# Designing a minibinder for a bacterial 3-hydroxyacyl-ACP dehydratase

The starting design is a 63-residue, three-helix minibinder that lays two of its helices against the target, a bacterial 3-hydroxyacyl-ACP dehydratase. Every structure and binding outcome described here is computed, not measured.

Target sequence: MSILIEEVSLAAVTNVTIDEKGRHSRTFRFPAGFVGFGGHFPDQAILPGVVQLVAAQNVAQNGPAADKVLKRVENAKFLLRIGPKEDVCVSCRFSQKGNETVAETRVECNRGVAALFNLVYSTGSEES

Starting design: MDMKKLRKIFLEMIKEMAKEEMSKEEKELQAEHLVEGGQIFAEEEDGEEVIEEIKEYLKKILN

Modelled complex:
């Protein structure tokens, strides 16, 4: 059992919503006591990159990737530091690349885009 | 997805990020985001492997 996956799910403050262009999004707010803020910068915590990946998986697995397997993350870049108690909007736009489904992910806060990365999912039964 | 699989995907992501040309400041920003997650894996089997890979990434970008 993974505490991280459960704690990220509990941090969601909205359901997954779908806009008119098919983009899936969900807003999270991570409390100061969140497990990921084991905190190493004096006076300031930074939302870890791995937490942002789990949040994106949470969004994607409630959408077009629901029955697919995450294979890798591509083109990851972290742009802004997100602290506790900030609203964090995670959104995914889905596309097909050969036999793979790609969730182009944007992580946003009130100061702009905080991270970009692609979650790549298998469309087949590669796990047999 | 379980934590063992997340760990593997995260490690591979770090290796790919290490290949990117970025300014030193940009690389340090990436490293900060990667380091903050290390303790999360400390409770998992082989979590020290992730921590060591992050440390190796840091050494490479600081050179």
């Amino acid at each position: 059992m993974s505490i991280l996956i459960e704690e990220v799910s509990l941090a969601a403050v909205t359901n997954v919503t779908i806009d008119e262009k098919g983009r899936h999004s969900r807003t999270f707010r991570f409390p100061a006591g969140f497990v990921g803020f084991g905190g190493h910068f004096p006076d300031q915590a930074i939302l870890p990159g791995v937490v942002q990946l789990v949040a994106a998986q949470n969004v994607a697995q409630n959408g077009p990737a629901a029955d697919k397997v995450l294979k890798r993350v591509e083109n990851a870049k972290f742009l802004l530091r997100i602290g506790p108690k900030e609203d964090v909007c995670v959104s995914c736009r889905f596309s097909q690349k050969g036999n793979e489904t790609v969730a182009e992910t944007r992580v946003e806060c009130n100061r702009g885009v905080a991270a970009l990365f692609n979650l790549v999912y298998s469309t087949g039964s590669e796990e047999s | 997805m379980d934590m063992k699989k997340l760990r593997k995907i995260f490690l591979e992501m770090i290796k790919e990020m290490a290949k990117e040309e970025m300014s030193k400041e940009e690389k340090e920003l990436q490293a900060e985001h990667l380091v903050e997650g290390g303790q999360i894996f400390a409770e998992e089997e082989d979590g020290e492997e992730v921590i060591e890979e992050i440390k190796e990434y840091l050494k490479k970008i600081l050179n």

On binder helix 1, Leu6, Ile9, Phe10, Met13 and Met17 cover a surface that includes the target's Val50, Leu53, Val73 and Phe78. Helix 2 follows the target loop from Lys77 to Arg81, then passes the target's Pro48. Each trial is compared with the template, the best design so far.

## Helix 2 and the target loops

Trial 1. What does Q30N, a shorter amide on helix 2, do?

Result: Predicted binding is about the same, and the template stays. Like Gln30, binder Asn30 hydrogen-bonds to the backbone of target Phe78, but it no longer packs against Lys77 and Phe78. Binder Met22 and Met13 pick up those contacts, perhaps compensating, while binder Glu26 loses its salt bridge to target Lys77.

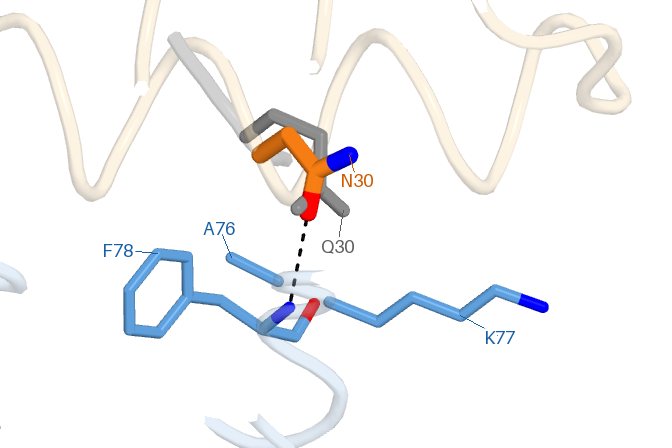
Q30N beside target Ala76, Lys77 and Phe78, with the old side chain gray, the new one orange and target residues blue. Dashes in these pictures mark polar contacts in a single prediction; the text counts only contacts that most of the models share.

Trial 2. How does Q30L, a nonpolar side chain at the same position, fare?

Result: The design is predicted to bind about as well, so the edit is not kept. Binder Leu30 only grazes target Phe78 and cannot replace the amide's hydrogen bond. Binder His33 also loses its bonds to target Gly49 and Leu80, though binder Met13, Met17 and His33 gain packing. Position 30 appears tolerant.

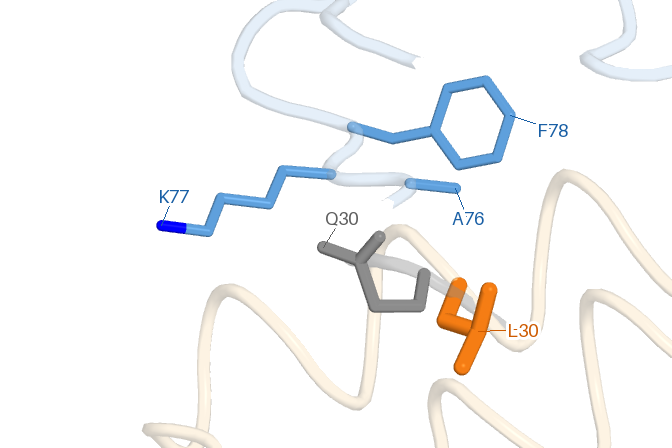
Q30L near target Ala76, Lys77 and Phe78.

Trial 3. What follows from G37S, which adds a hydroxyl on helix 2?

Result: This design is predicted to bind more tightly and becomes the template. Binder Gly37 only brushes target Pro48 and Val50, whereas Ser37 packs against Val50 and hydrogen-bonds to the backbone of Gly49 and Val50. These residues begin a target helix, where backbone groups often lack partners, so a small hydroxyl plausibly suits the spot.

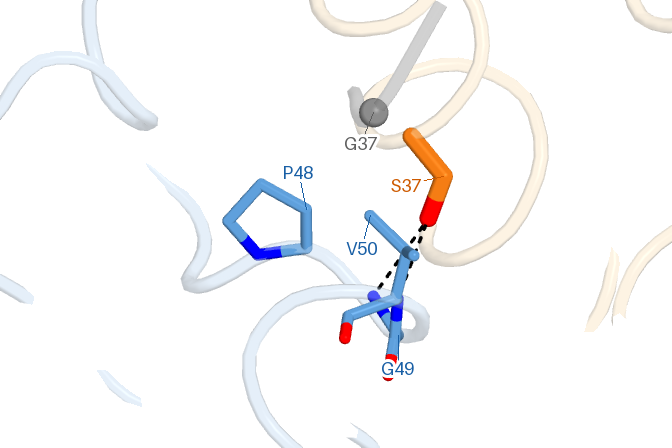
G37S with target Pro48, Gly49 and Val50.

Trial 4. How does E36L/I40V, also on helix 2, compare?

Result: The pair is predicted to impair binding and is dropped. Binder Leu36 gives up the glutamate's contact and hydrogen bond with target His40, packing instead on target Phe41 and Ile46 as well as Pro48. Binder Val40 keeps the isoleucine's partners, target Leu4, Gly36, Pro48 and Val50. This trial cannot separate the two edits.

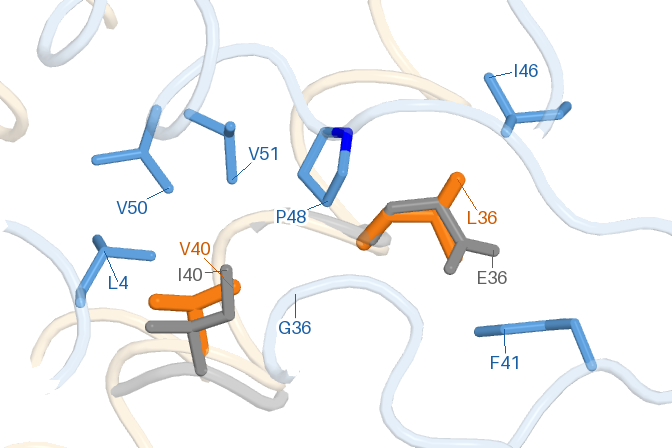
E36L/I40V among target Leu4, Gly36, Phe41, Ile46, Pro48 and Val50.

Trial 5. What about E36L/F41L, which puts two leucines on helix 2?

Result: Predicted binding is far worse, and the template stands. Binder Leu36 again trades target His40 for nonpolar neighbours. Binder Leu41 touches target Val50, as the phenylalanine does, and binder Glu16 now lies near the like-charged target Glu74. Any of these changes could contribute.

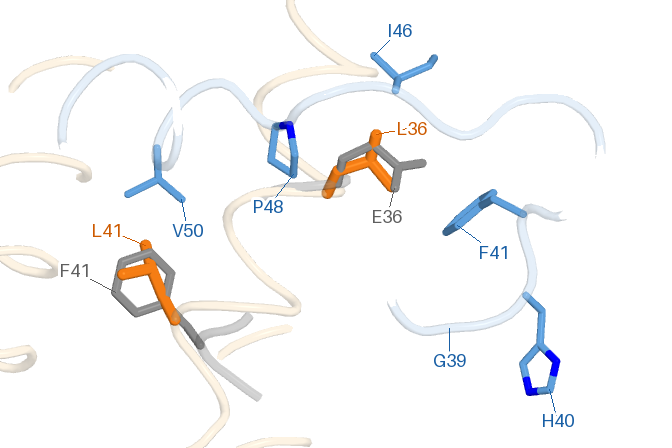
E36L/F41L with target His40, Phe41, Ile46, Pro48 and Val50.

Trial 6. What does E36L do alone?

Result: The design is predicted to bind more weakly and is set aside. Binder Leu36 rests on target Ile46 and Pro48, but the hydrogen bond to His40 is gone and binder His33 loses contact with Ile46. In this template, the new packing apparently fails to repay those losses.

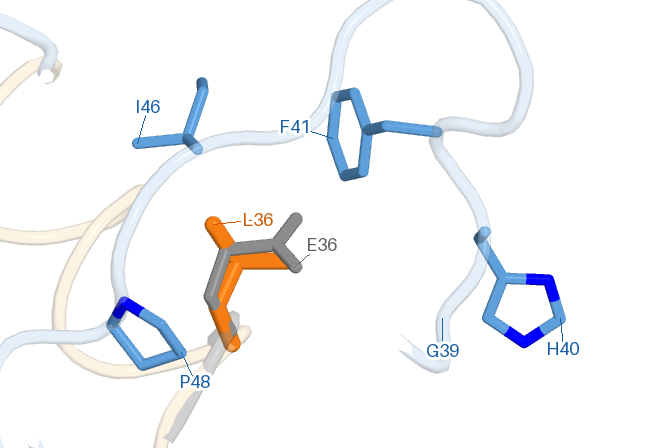
E36L near target His40, Phe41, Ile46 and Pro48.

## Around the binder's helices and N-terminus

Trial 7. What is the effect of L11I/I14A on helix 1?

Result: These edits are predicted to impair binding severely, and neither is kept. Neither position holds a lasting contact with the target before or after, so the contacts offer no explanation. Shrinking binder Ile14 might loosen the binder's own core, but that edit is not isolated.

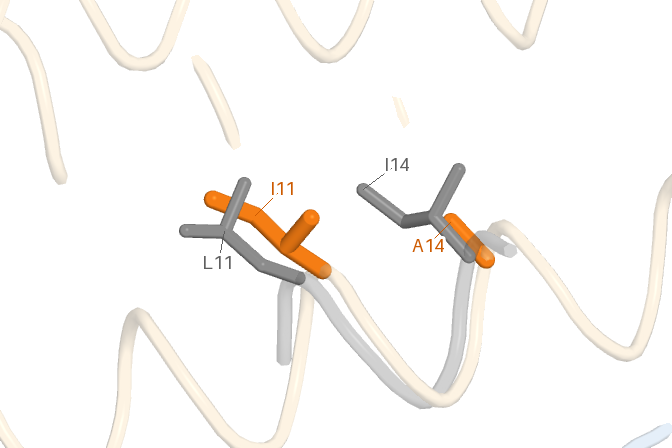
L11I/I14A, with no target residue close enough to be drawn.

Trial 8. How does M1Y/E32Y, with tyrosines at the N-terminus and on helix 2, perform?

Result: It is predicted to bind far more weakly and is discarded. Binder Tyr1 adds target Ile5 to the methionine's contact with Gln57. Binder Tyr32 keeps target Ile46 and adds target Phe41, but forfeits the glutamate's salt bridge to Arg81. The lost charge pair and the added bulk are both possible causes.

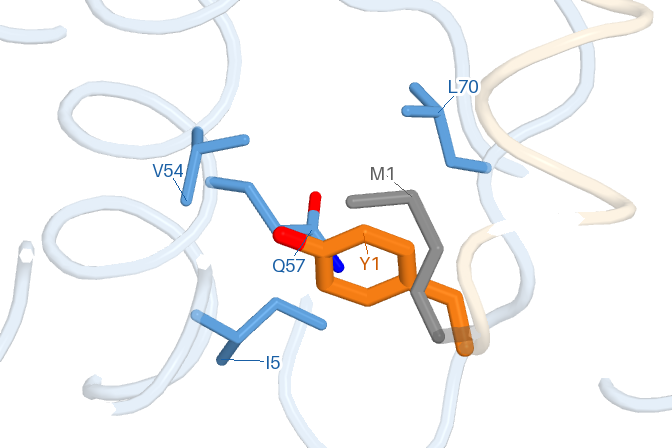
M1Y with target Ile5, Val54, Gln57 and Leu70.

Trial 9. What does E49D, a shorter acid on helix 3, do?

Result: Predicted binding is essentially unchanged, as is the template. Neither Glu49 nor Asp49 of the binder steadily touches the target, and the charge is preserved, which probably makes the swap easy to absorb.

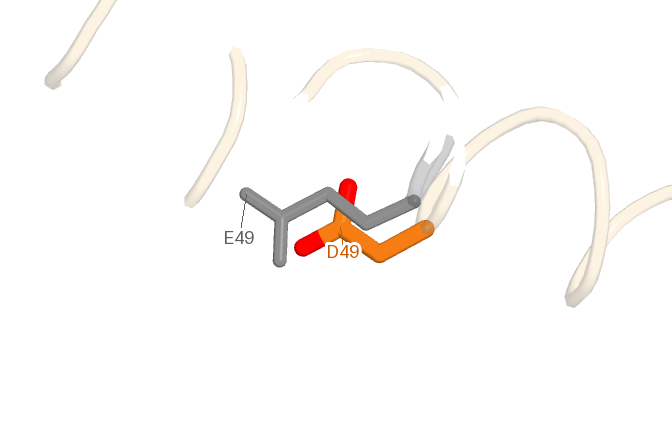
E49D, with no target residue near enough to show.

Trial 10. What happens with E32A/E36G, which trims two acids from helix 2?

Result: The design is predicted to bind worse and is not adopted. Binder Ala32 loses the salt bridge to target Arg81 and only skims that residue and Ile46. Binder Gly36 loses the hydrogen bond to target His40 and scarcely reaches Pro48. Little replaces these contacts, and glycine may also destabilize the helix.

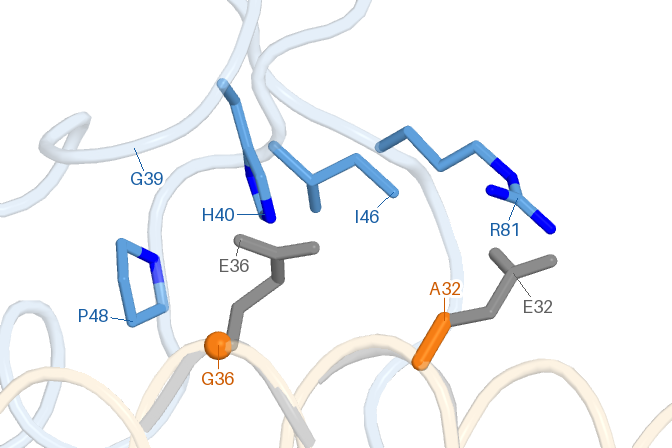
E32A/E36G facing target His40, Ile46, Pro48 and Arg81.

Trial 11. How does I9Q/F10Y, adding polar groups to helix 1, fare?

Result: Weaker binding is predicted, so the template remains. Binder Gln9 gains a hydrogen bond to the backbone of target Lys71 but loses the isoleucine's contact with Val73. Binder Tyr10 keeps target Val50 and Leu53 and bonds to the Val50 backbone, while binder Met13 leaves Leu53. The new bonds may not cover the cost of burying polar groups on this greasy surface.

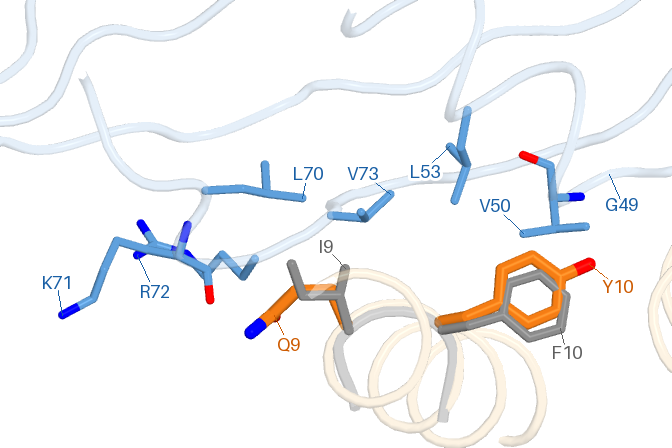
I9Q/F10Y against target Val50, Leu53, Leu70, Lys71, Arg72 and Val73.

Trial 12. What comes of M3N/M22Q, which puts amides on helix 1 and the following loop?

Result: The pair is predicted to bind much worse and is dropped. Binder Asn3 abandons target Ser2 and Leu4 to touch target Met1 and hydrogen-bond to its backbone. Binder Gln22, like the methionine, makes only glancing contact with target Lys77, but binder Glu26 loses its salt bridge there. Either edit could be responsible.

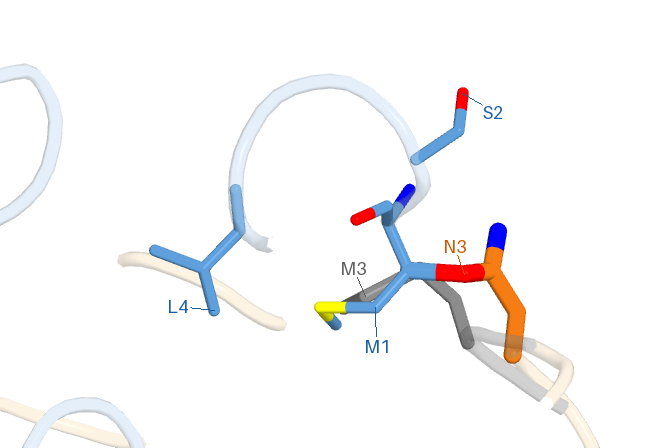
M3N beside target Met1, Ser2 and Leu4.

## The Val50 patch and its surroundings

Trial 13. What does F41L, on helix 2, do alone?

Result: It is predicted to impair binding greatly and is not kept. Binder Leu41 touches target Val50 just as Phe41 does, so the contacts do not explain the drop. The larger ring may fill the space better or brace the binder's fold. This edit could account for much of the loss in trial 5.

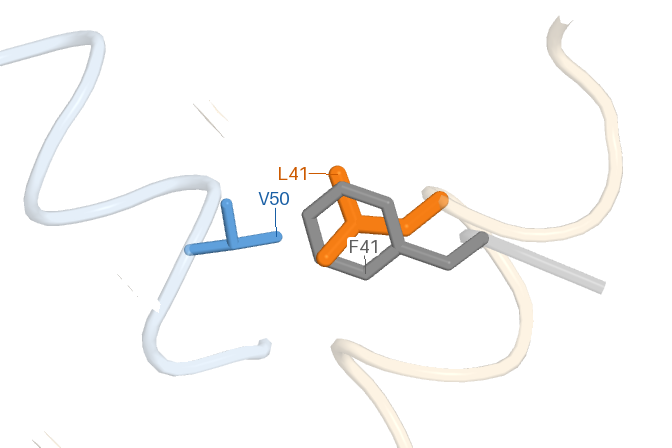
F41L next to target Val50.

Trial 14. How does G47D, an added acid on helix 3, compare?

Result: The design is predicted to bind more weakly, leaving the template in place. Binder position 47 has no persistent target contact in either form. Elsewhere, binder Glu44 gains hydrogen bonds to target Ser2 and Ile3, while binder Leu6 loses target Val54. A small shift in how the binder sits is a possible cause.

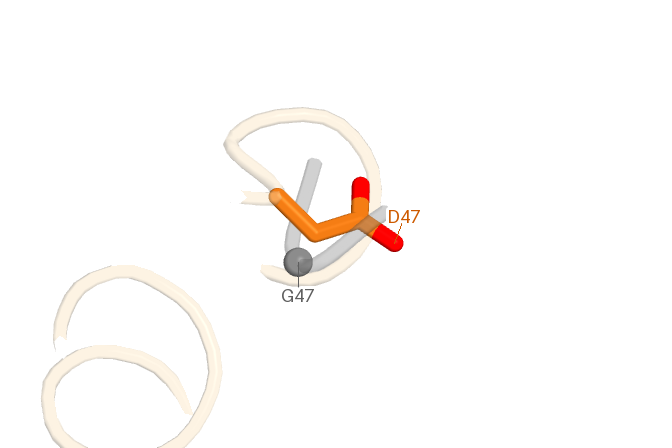
G47D, with no target residue within drawing range.

Trial 15. What does M1W, a large ring at the N-terminus, do?

Result: Predicted binding is worse, and the edit is discarded. Binder Met1 packs only against target Gln57, whereas Trp1 also reaches Ile5, Val54 and Leu70. The broader contact brings no benefit, and why is unclear. As with tyrosine in trial 8, an aromatic ring here accompanies a poorer prediction.

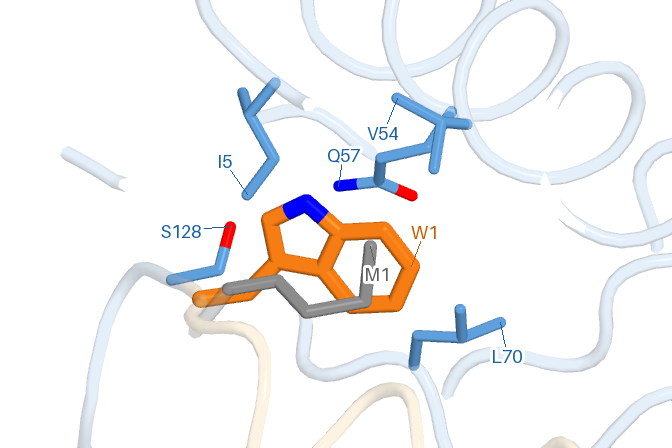
M1W among target Ile5, Val54, Gln57, Leu70 and Ser128.

Trial 16. How does L11I/E36L, with an edit on each of helices 1 and 2, fare?

Result: The combination is predicted to improve binding and becomes the template. Binder Leu36 trades the His40 hydrogen bond for packing on target Ile46 and Pro48, much as in trial 6. The only sequence difference from that trial is binder Ile11, which has no steady target contact. It may adjust the binder's internal packing in a way that suits Leu36, but the contacts do not show this, and L11I is not tested alone.

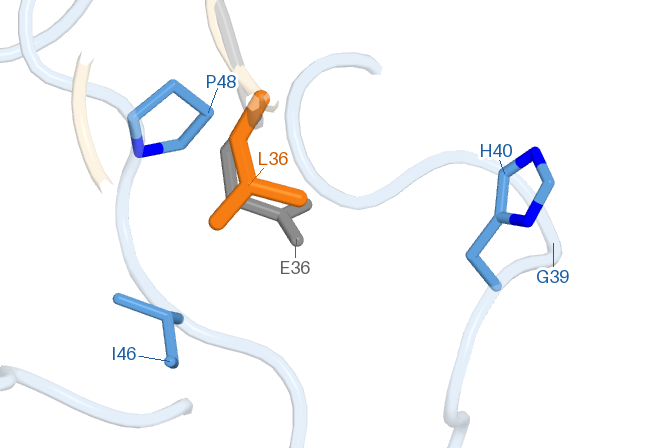
E36L with target Gly39, His40, Ile46 and Pro48.

Trial 17. What is the effect of F10N/E16Y on helix 1?

Result: The design is predicted to bind far more weakly and is not adopted. Binder Asn10 loses the phenylalanine's packing on target Val50 and Leu53 entirely. Binder Tyr16 removes the like-charge pairing with target Glu74, and packs against and hydrogen-bonds to Asn75. The vacated nonpolar patch is the likelier cause, though neither edit is isolated.

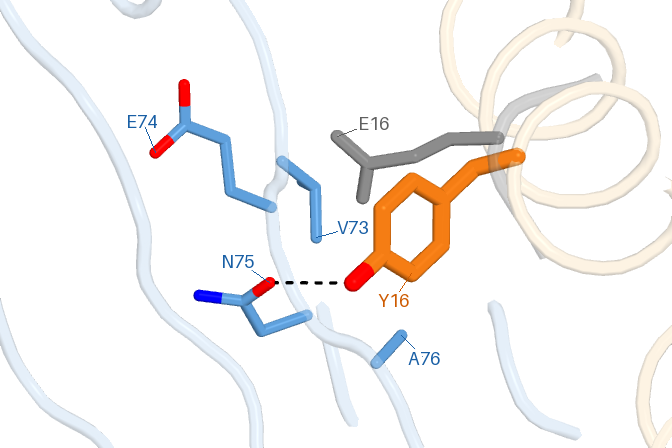
E16Y alongside target Val73, Glu74, Asn75 and Ala76.

Trial 18. What does L29F/I40H, placing two rings on helix 2, do?

Result: Much worse binding is predicted, so the template holds. Binder Phe29 adds target Leu80 to the leucine's contacts with Phe78, Leu79 and Arg81. Binder His40 gains target Leu4 and a hydrogen bond to the Gly36 backbone, but loses Pro48. Binder Met3, Lys5 and Met22 also lose contacts, suggesting that one or both rings disturb the fit.

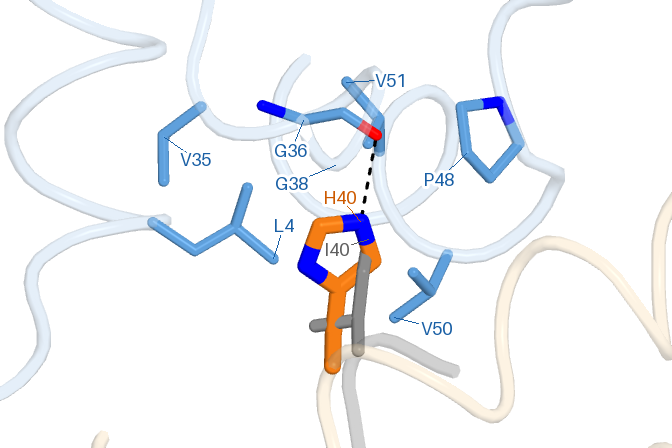
I40H among target Leu4, Gly36, Pro48 and Val50.

## The whole interface

The best design comes from trial 16 and carries L11I/E36L/G37S. It is predicted to bind far better than the starting design, with a confidently modelled interface.

Final design: MDMKKLRKIFIEMIKEMAKEEMSKEEKELQAEHLVLSGQIFAEEEDGEEVIEEIKEYLKKILN

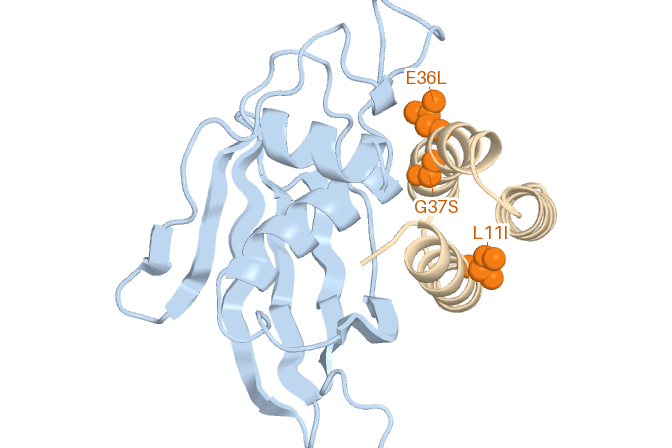
The final complex, with the target pale blue, the binder pale orange and the side chains that differ from the start as orange spheres.

The predictions favor nonpolar cover for the target's Val50, Leu53, Val73 and Phe78, supplied by binder Leu6, Ile9, Phe10, Met13, Met17, Ile40 and Phe41. Position 41 does much better with phenylalanine than with leucine. At position 37, they favor serine over glycine, its small hydroxyl meeting the backbone of target Gly49 and Val50.

Along the target's Lys77–Arg81 loop, the favored design keeps binder Glu26 and Glu32 opposite the positive charges, with Leu29 packing on the loop and His33 bonded to its backbone. Position 30 accepts glutamine, asparagine or leucine. Leucine at binder position 36, against target Ile46 and Pro48, is favored only in the company of Ile11.

The predictions argue against aromatic rings at position 1 and aspartate at 47. On the evidence of paired edits, they also disfavor polar replacements at 3, 9, 10 and 40, removing the acid at 32, and shrinking Ile14. Extra contacts alone do not ensure better predicted binding, and residues that never touch the target can still matter.